# Substitutions in a minibinder against immunity protein Imm1

The target was immunity protein Imm1 from Actinopolymorpha.

Target sequence: MADEPERPPDRFVLAYGDGPEMAEVSNVEELDALLDRITGEARADQCPCGVHIRTEAEWDGPRMSLGIGRDFSYLTFMTWHVDGDLDPGKPTEWWCGNDRGEIPAHRGIPVQTAREAAREFVRTGDLPTNVAWADNEASP

Starting binder sequence: SKKELIKEIKKLLKQIKNIEPKALFWDDVSGRLKLYFRDDGEFYIFSGKDEDEFKDLIKYLKEKLKNQ

This is the structural model for those sequences.
């Protein structure tokens, strides 16, 4: 009986920066290295930003976003978001490409929590389970 | 509605041969629809906030579809 083939890793595409840059990762180690680099760039440029993650196969498929470049993050998946209590007492400014926007104050979460969710998404392709999701009915 | 317009945009994008979509999503930070795509190898960004901008994109995509 032939051995079962190793499951090929799913590929994921991260979109970030003002270009935007689009880069592929296939595993948690590559994800972490890329997120570390993006963090360094965002802090150096004083330009905290959203990083959007989807499977490579589906340009319109399930998508996660997280905030990078501050001492805290935010986290969304499709129309869902995470409420948190790590906030600065006011909405926080973030960038997506050349567009500035704000995340409500009560949605701040620890950076490590957001990054663990991203790791789980890259491992499974599914909604992360380490956080409690709330539906943002205002999103289309 | 925005949901209906986004659905139509997805449908059109799947029919146009010379457009290669790279990402289509609603960005909760900026409150904008983002579409990243290549058209004949050149990279373009759509970033729109309201239904009129979505309708302009739809008009553009319909012309692309019509001319292929």
């Amino acid at each position: 009986m032939a051995d079962e083939p190793e499951r090929p890793p799913d590929r994921f595409v991260l979109a970030y920066g003002d270009g935007p840059e689009m880069a592929e990762v296939s595993n948690v180690e590559e994800l972490d290295a890329l997120l570390d680099r993006i963090t360094g760039e965002a802090r150096a440029d004083q330009c905290p930003c959203g990083v959007h993650i989807r499977t490579e196969a589906e340009w319109d498929g399930p998508r996660m976003s997280l905030g990078i470049g501050r001492d805290f993050s935010y986290l969304t998946f499709m129309t869902w978001h995470v409420d948190g209590d790590l906030d600065p007492g006011k909405p926080t400014e973030w960038w997506c490409g050349n567009d500035r926007g704000e995340i409500p104050a009560h949605r701040g979460i620890p950076v490590q929590t957001a990054r663990e969710a991203a790791r789980e998404f890259v491992r499974t392709g599914d909604l992360p389970t380490n956080v409690a999701w709330a539906d943002n009915e205002a999103s289309p | 509605s925005k949901k209906e317009l986004i659905k139509e945009i997805k449908k059109l994008l799947k029919q146009i041969k010379n457009i290669e979509p790279k990402a289509l999503f609603w960005d909760d930070v900026s409150g904008r629809l983002k579409l990243y795509f290549r058209d004949d190898g050149e990279f373009y960004i759509f970033s729109g906030k309201d239904e009129d901008e979505f309708k302009d994109l739809i008009k553009y995509l319909k012309e692309k579809l019509k001319n292929q």

Every structure and binding outcome described here was computed rather than measured.

## Step 1: K3T+F25Y

Our model estimated that K3T+F25Y greatly diminished binding. In the starting design, binder K3 lay against target P140, while binder F25 nestled among target H52, R63 and C96. The variant could not be placed reliably on the target. Tyrosine's extra hydroxyl may have lacked room, but the two substitutions were not tested apart. The starting design remained the current lead.

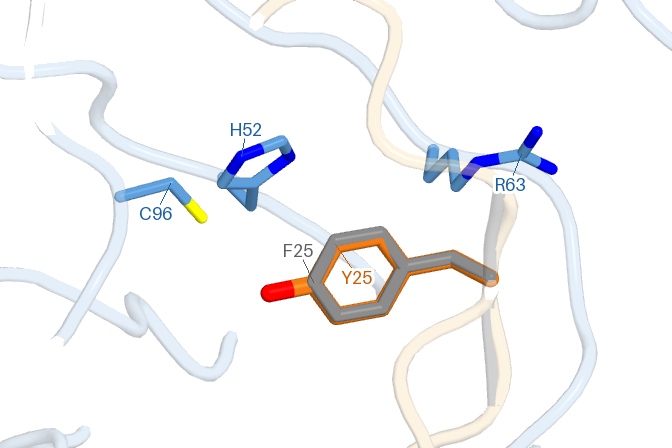
F25Y beside target H52, R63 and C96, with the old side chain in gray, the new one in orange and target residues in blue. In every panel, a dashed line is a polar contact in that particular model; a bond that most other predictions lack is treated as absent in the text.

## Step 2: L13K+D27H

The predicted binding verdict on L13K+D27H: much worse. Binder L13, in the first helix, had rested against target W59, and binder D27 against target H52 and C96. No dependable complex emerged afterward. Either a charge in place of a hydrophobic contact or a bulky ring in place of a short acid could have been responsible.

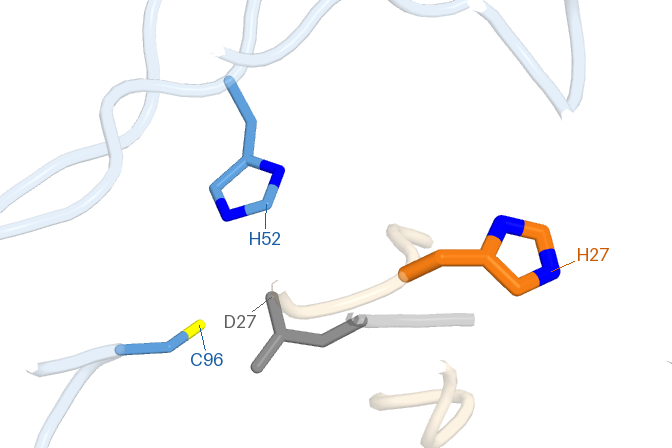
D27H near target H52 and C96, with the variant laid onto the earlier design's pose.

## Step 3: V29A

For V29A, the computed effect on binding was strongly unfavorable. Binder V29 had reached from a loop to target Y74, W94, G101 and I103, while its backbone hydrogen-bonded to that of target E102. With alanine, the binder's position became uncertain. Alanine offers the same backbone groups, so the loss probably came from removing the two methyl groups that filled this largely hydrophobic site.

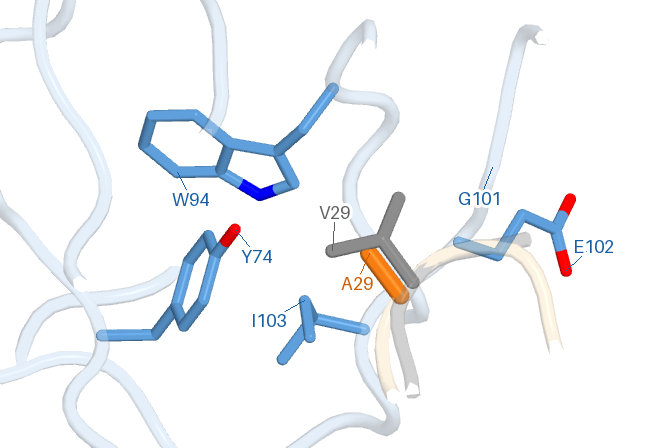
V29A among target Y74, W94, G101, E102 and I103.

## Step 4: P21W+F25L

The model estimated that P21W+F25L sharply weakened binding. Both positions lay in the binder's first strand, where P21 had met target W59 and F25 had met target H52, R63 and C96. The pair enlarged a compact residue and removed a flat aromatic ring, and left no trustworthy arrangement to show which mattered more.

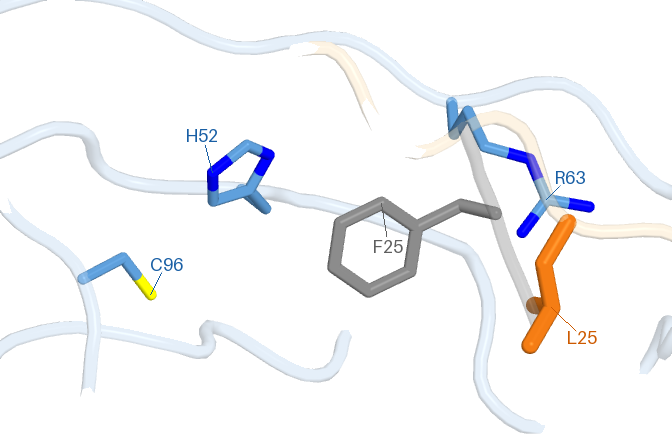
F25L beside target H52, R63 and C96.

## Step 5: P21Y

The modelled verdict on P21Y in the binder: binding worsened greatly. Proline had sat against target W59, and the tyrosine variant found no convincing fit. An aromatic ring can be a good partner for tryptophan, but here proline's small size or its restraint on the backbone seems to have mattered more.

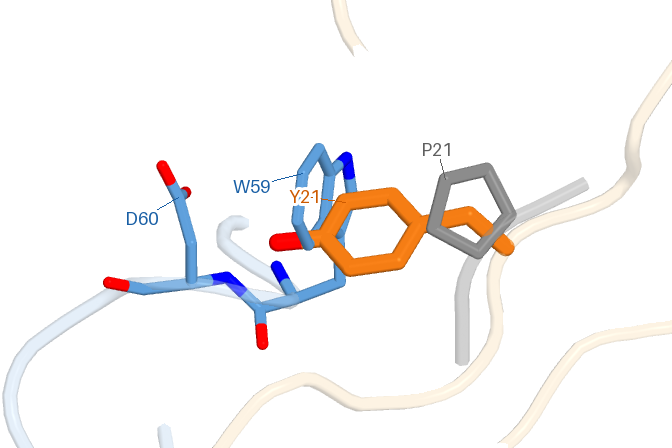
P21Y near target W59 and D60, with the variant superimposed on the earlier design's pose.

## Step 6: A23V

The predicted effect of A23V on binding was heavily unfavorable. Binder A23, in the first strand, had only grazed target M22, R54, W59 and R63, and with valine the complex could not be modelled with confidence. Light contact can look like room to grow, but this space may have been too tight for a branched side chain.

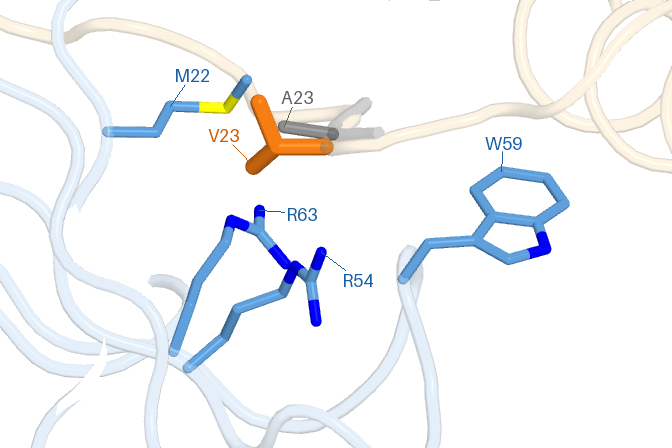
A23V among target M22, R54, W59 and R63.

## Step 7: D27S

By our model's estimate, D27S cut binding severely. Binder D27 had leaned against target H52 and C96, and the serine variant had no reliable placement. Together with the histidine in step 2, which was not tested alone, this suggested that aspartate's particular size or charge suited the site.

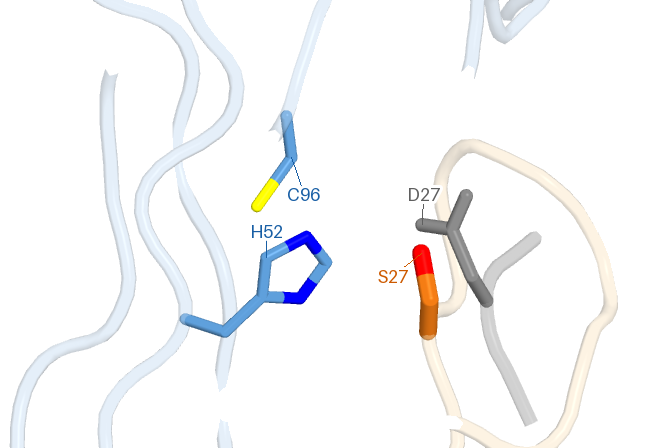
D27S beside target H52 and C96.

## Step 8: L13N

The computed binding verdict on L13N: far worse. Binder L13 had supplied a nonpolar surface for target W59, and asparagine left the binding mode unresolved. The two side chains are similar in size, so polarity was the likelier problem, a reading consistent with the lysine in step 2.

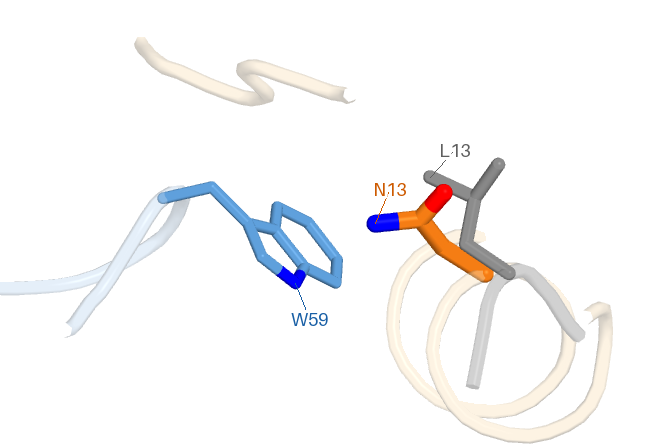
L13N near target W59, with the variant overlaid on the earlier design's pose.

## Step 9: L24I

L24I had an unfavorable predicted effect on binding, though a smaller one than the earlier substitutions. Like leucine, the binder's new isoleucine touched target W59 and shared a backbone hydrogen bond with it. It also reached target D60, but binder F25 lost its contact with target C96. Branching closer to the backbone may have nudged the strand and disturbed its neighbor.

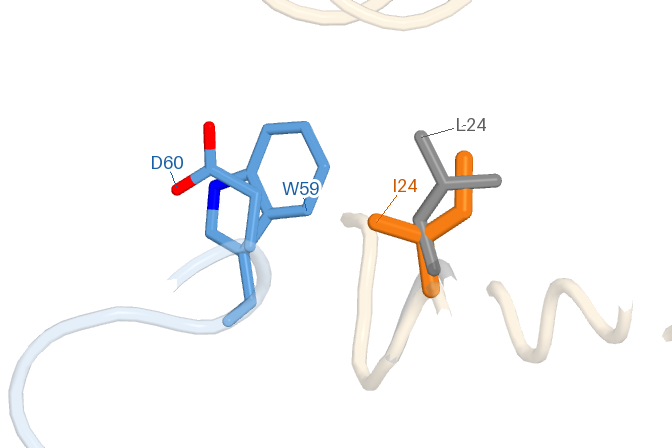
L24I beside target W59 and D60.

## Step 10: K2Q+K10D

Our model estimated that K2Q+K10D greatly reduced binding. In the binder's first helix, K2 had touched target P140 and K10 had touched target D60. The variant gave no credible complex. Placing an aspartate near target D60 could have caused repulsion, although the share due to K2Q remained unknown.

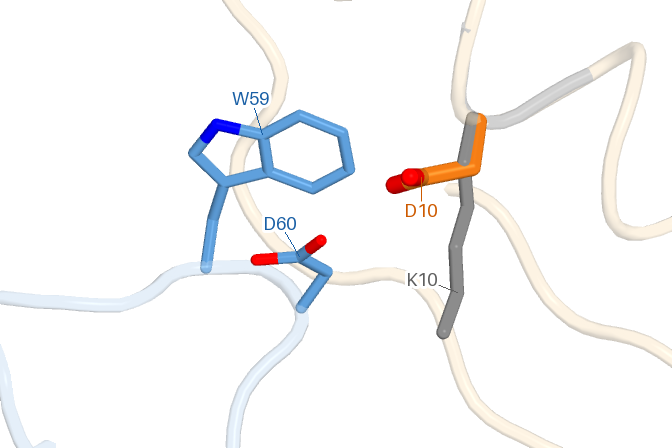
K10D near target W59 and D60, with the variant laid onto the earlier design's pose.

## Step 11: F25E

The predicted verdict on F25E: binding worsened drastically. The ring of binder F25 had fitted against target H52, R63 and C96, whereas the glutamate variant could not be positioned with any certainty. Glutamate can pair with arginine, but this site appeared to favor a nonpolar ring, in keeping with the paired substitutions in steps 1 and 4.

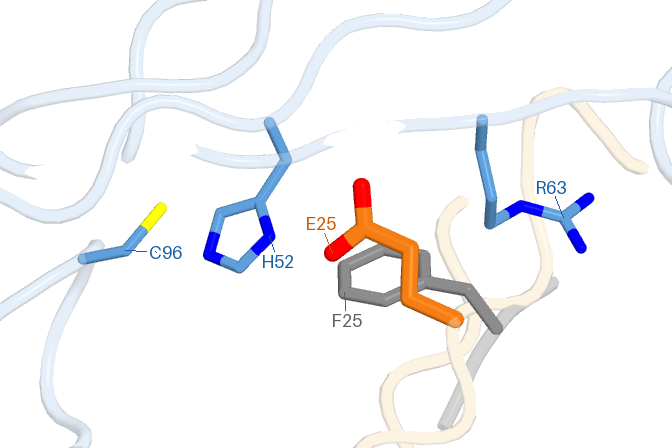
F25E beside target H52, R63 and C96.

## Step 12: A23L+K34L

The computed effect of A23L+K34L on binding was strongly unfavorable. Binder K34, in the second strand, had lain against target C96, hydrogen-bonded to its backbone and formed a salt bridge with target D99. Leucine's side chain can make neither polar interaction, and at binder position 23 it added bulk where valine had already fared badly. With no dependable structure, either cause was plausible.

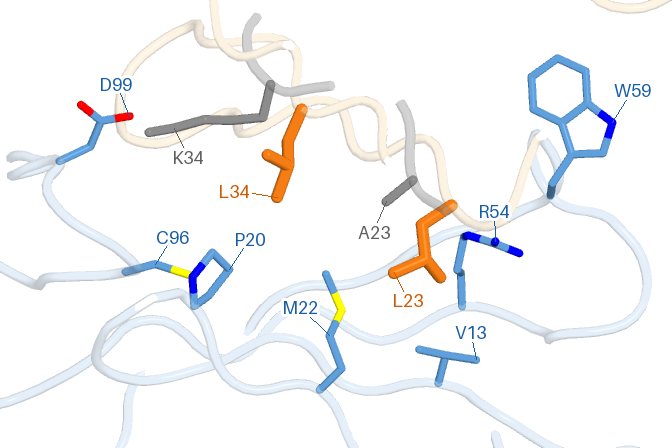
A23L+K34L with target V13, P20, M22, R54, W59, C96 and D99.

## Step 13: K2R+P21S

The model estimated that K2R+P21S diminished binding by a wide margin. Binder K2 and P21 had contacted target P140 and W59, respectively, and the variant's placement was unreliable. Arginine preserved the charge while serine gave up proline's ring, making P21S the likelier but unproven cause. The starting design was still the current lead.

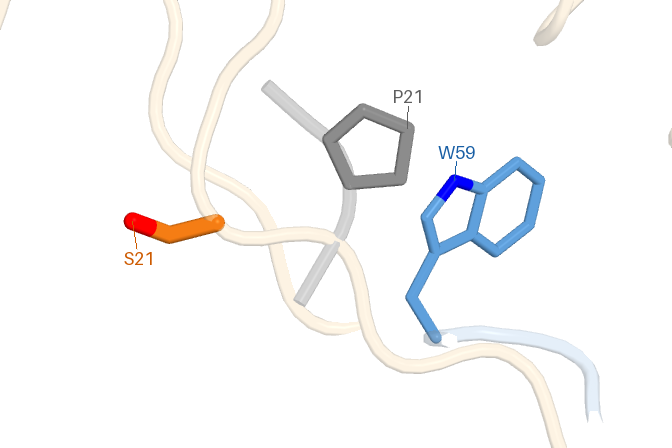
P21S near target W59, with the variant superimposed on the earlier design's pose.

## Step 14: A23G+Y44K

The predicted binding verdict on A23G+Y44K: improved. Binder G23 still brushed target R54, W59 and R63, though no longer M22, while binder Y36 gained a contact with target M22. Position 44, in the binder's third strand, had no consistent target contact as either tyrosine or lysine.

Removing a methyl group may have let the binder's sheet settle closer, which would fit the poor results with valine and leucine at position 23. Neither substitution was tested alone, however, so the credit belonged to the pair. Both were carried forward in the current lead.

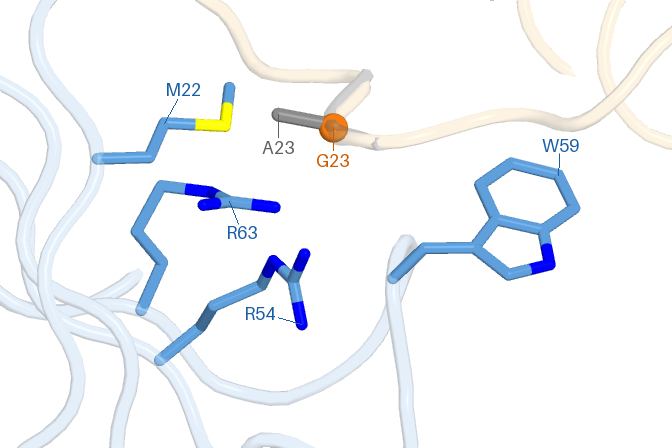
A23G among target M22, R54, W59 and R63.

## Step 15: K14R+K22L

Against the current lead, the modelled effect of K14R+K22L on binding was highly unfavorable. Binder R14 preserved lysine's contact with target W59 and its salt bridge with target D60. Binder L22 kept the backbone hydrogen bond to target R54 but lost lysine's contact with target M22.

Elsewhere, binder K2, K3 and I6 all parted from target P140. New interactions did not compensate: a salt bridge from binder K10 to target D60, a hydrogen bond from binder D28 to target T76, and contact between binder S30 and target D99.

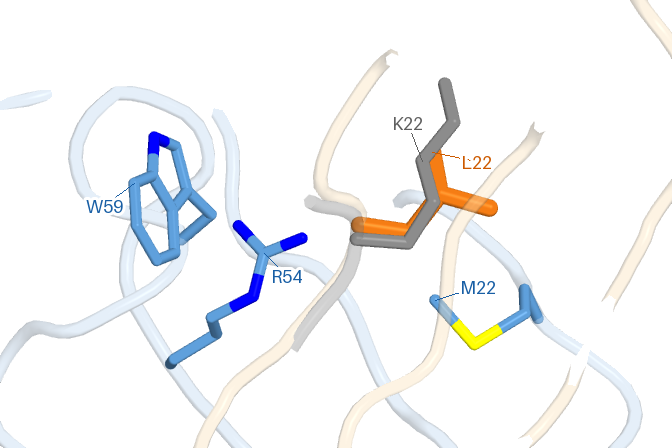
K22L beside target M22, R54 and W59.

## Step 16: K22L

Our model estimated that K22L alone greatly diminished binding. Again, binder L22 held its backbone bond to target R54 but missed target M22, binder D28 gained a bond to target T76, and binder K2, K3 and I6 left target P140. K22L was therefore enough to produce a loss like that in step 15. Lysine's long, flexible chain may have reached the methionine in a way that the more hydrophobic but shorter leucine could not.

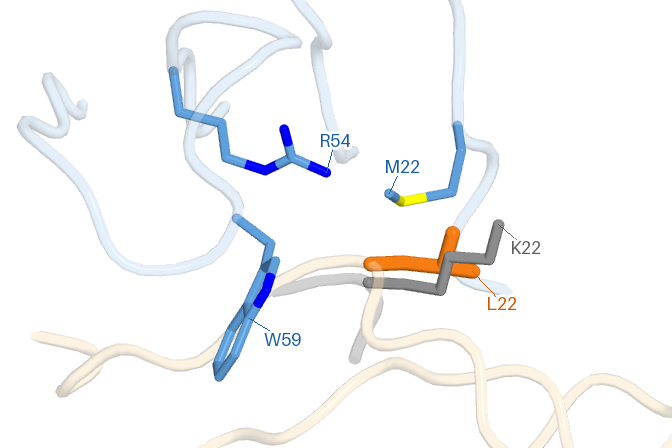
K22L on its own, with target M22, R54 and W59.

## Step 17: F37Y

The computed verdict on F37Y: binding was much worse. Neither residue at this position in the binder's second strand made lasting contact with the target. Binder F43 gained contact with target M22 and binder I45 with target P20, yet binder K2, K3 and I6 lost target P140. Direct contacts did not explain the result; the added hydroxyl may have disturbed the binder's own packing.

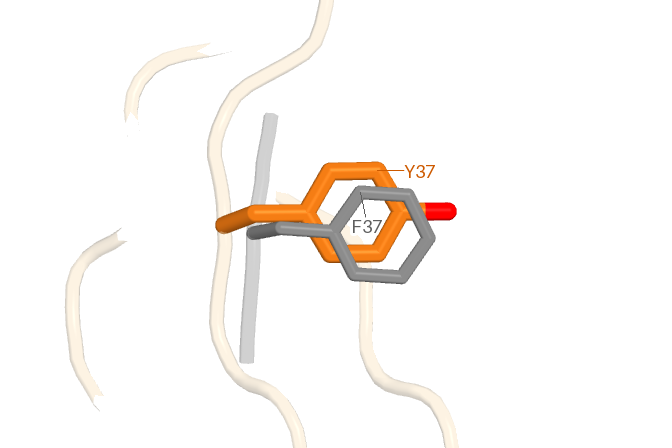
F37Y, with no target residue close enough to be drawn.

## Step 18: S30T

The predicted effect of S30T on binding was favorable. Binder S30, in the loop beside V29, had only skimmed target D99, R100 and G101. Threonine settled against target D99, and binder I45 regained the contact with target P20 seen in the starting design. The extra methyl group probably improved the fit while preserving a hydroxyl suited to polar surroundings. S30T joined the current lead.

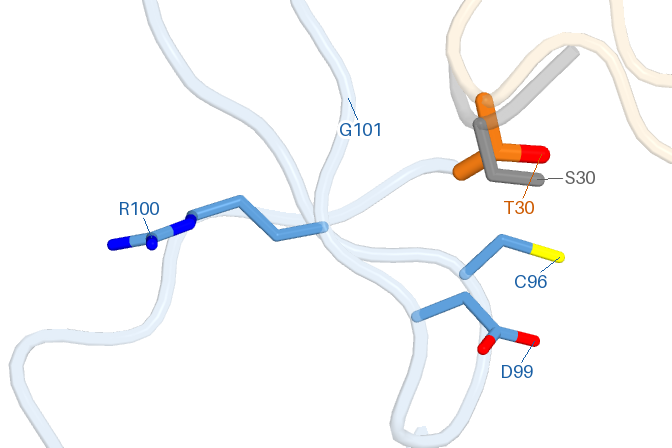
S30T beside target C96, D99, R100 and G101.

## The final design: A23G+S30T+Y44K

The best design overall carried A23G+S30T+Y44K. It was predicted to bind far better than the starting design, and its interface was modelled with confidence.

Final binder sequence: SKKELIKEIKKLLKQIKNIEPKGLFWDDVTGRLKLYFRDDGEFKIFSGKDEDEFKDLIKYLKEKLKNQ

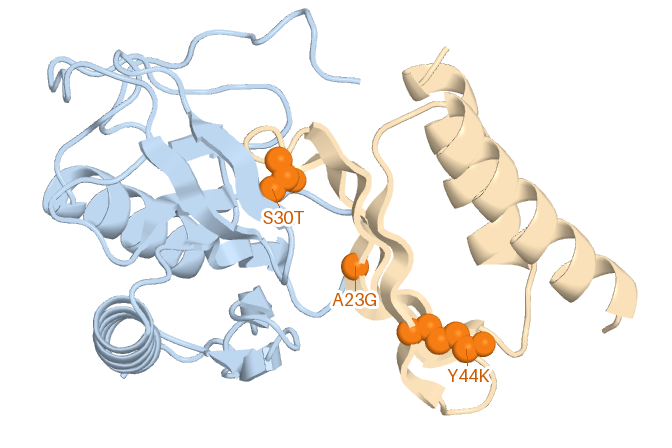
The whole final complex, with the target in pale blue, the binder in pale orange and the side chains changed by A23G+S30T+Y44K as orange spheres.

## What Imm1 wants from a binder

The predictions favored a closely fitted first strand and adjoining loop. On the binder, that meant compact P21 against target W59, long K22 against target M22, and leucine at 24, its backbone bonded to target W59. It also meant a nonpolar aromatic ring at 25 among target H52, R63 and C96, and aspartate at 27. In the loop, they favored branched, hydrophobic V29 against target Y74 and I103, and threonine at 30 against target D99. Binder position 23 did best kept tiny, with glycine favored in combination with Y44K.

Around that core, the best model kept hydrophobic binder L13 on target W59 and answered the target's acids with positive charges: binder K14 for target D60, and binder R32 and K34 for target D99. Binder Y36, F43 and I45 covered target P20, while binder K2, K3 and I6 held target P140. Of these surrounding positions, only 13 was tested alone.

The predictions argued against bulk at binder positions 21 and 23, polar side chains at 13 and 25, smaller ones at 27 and 29, and leucine at 22. Even conservative changes carried risk: L24I and F37Y both lowered predicted binding, and in both the lost contacts belonged to other residues.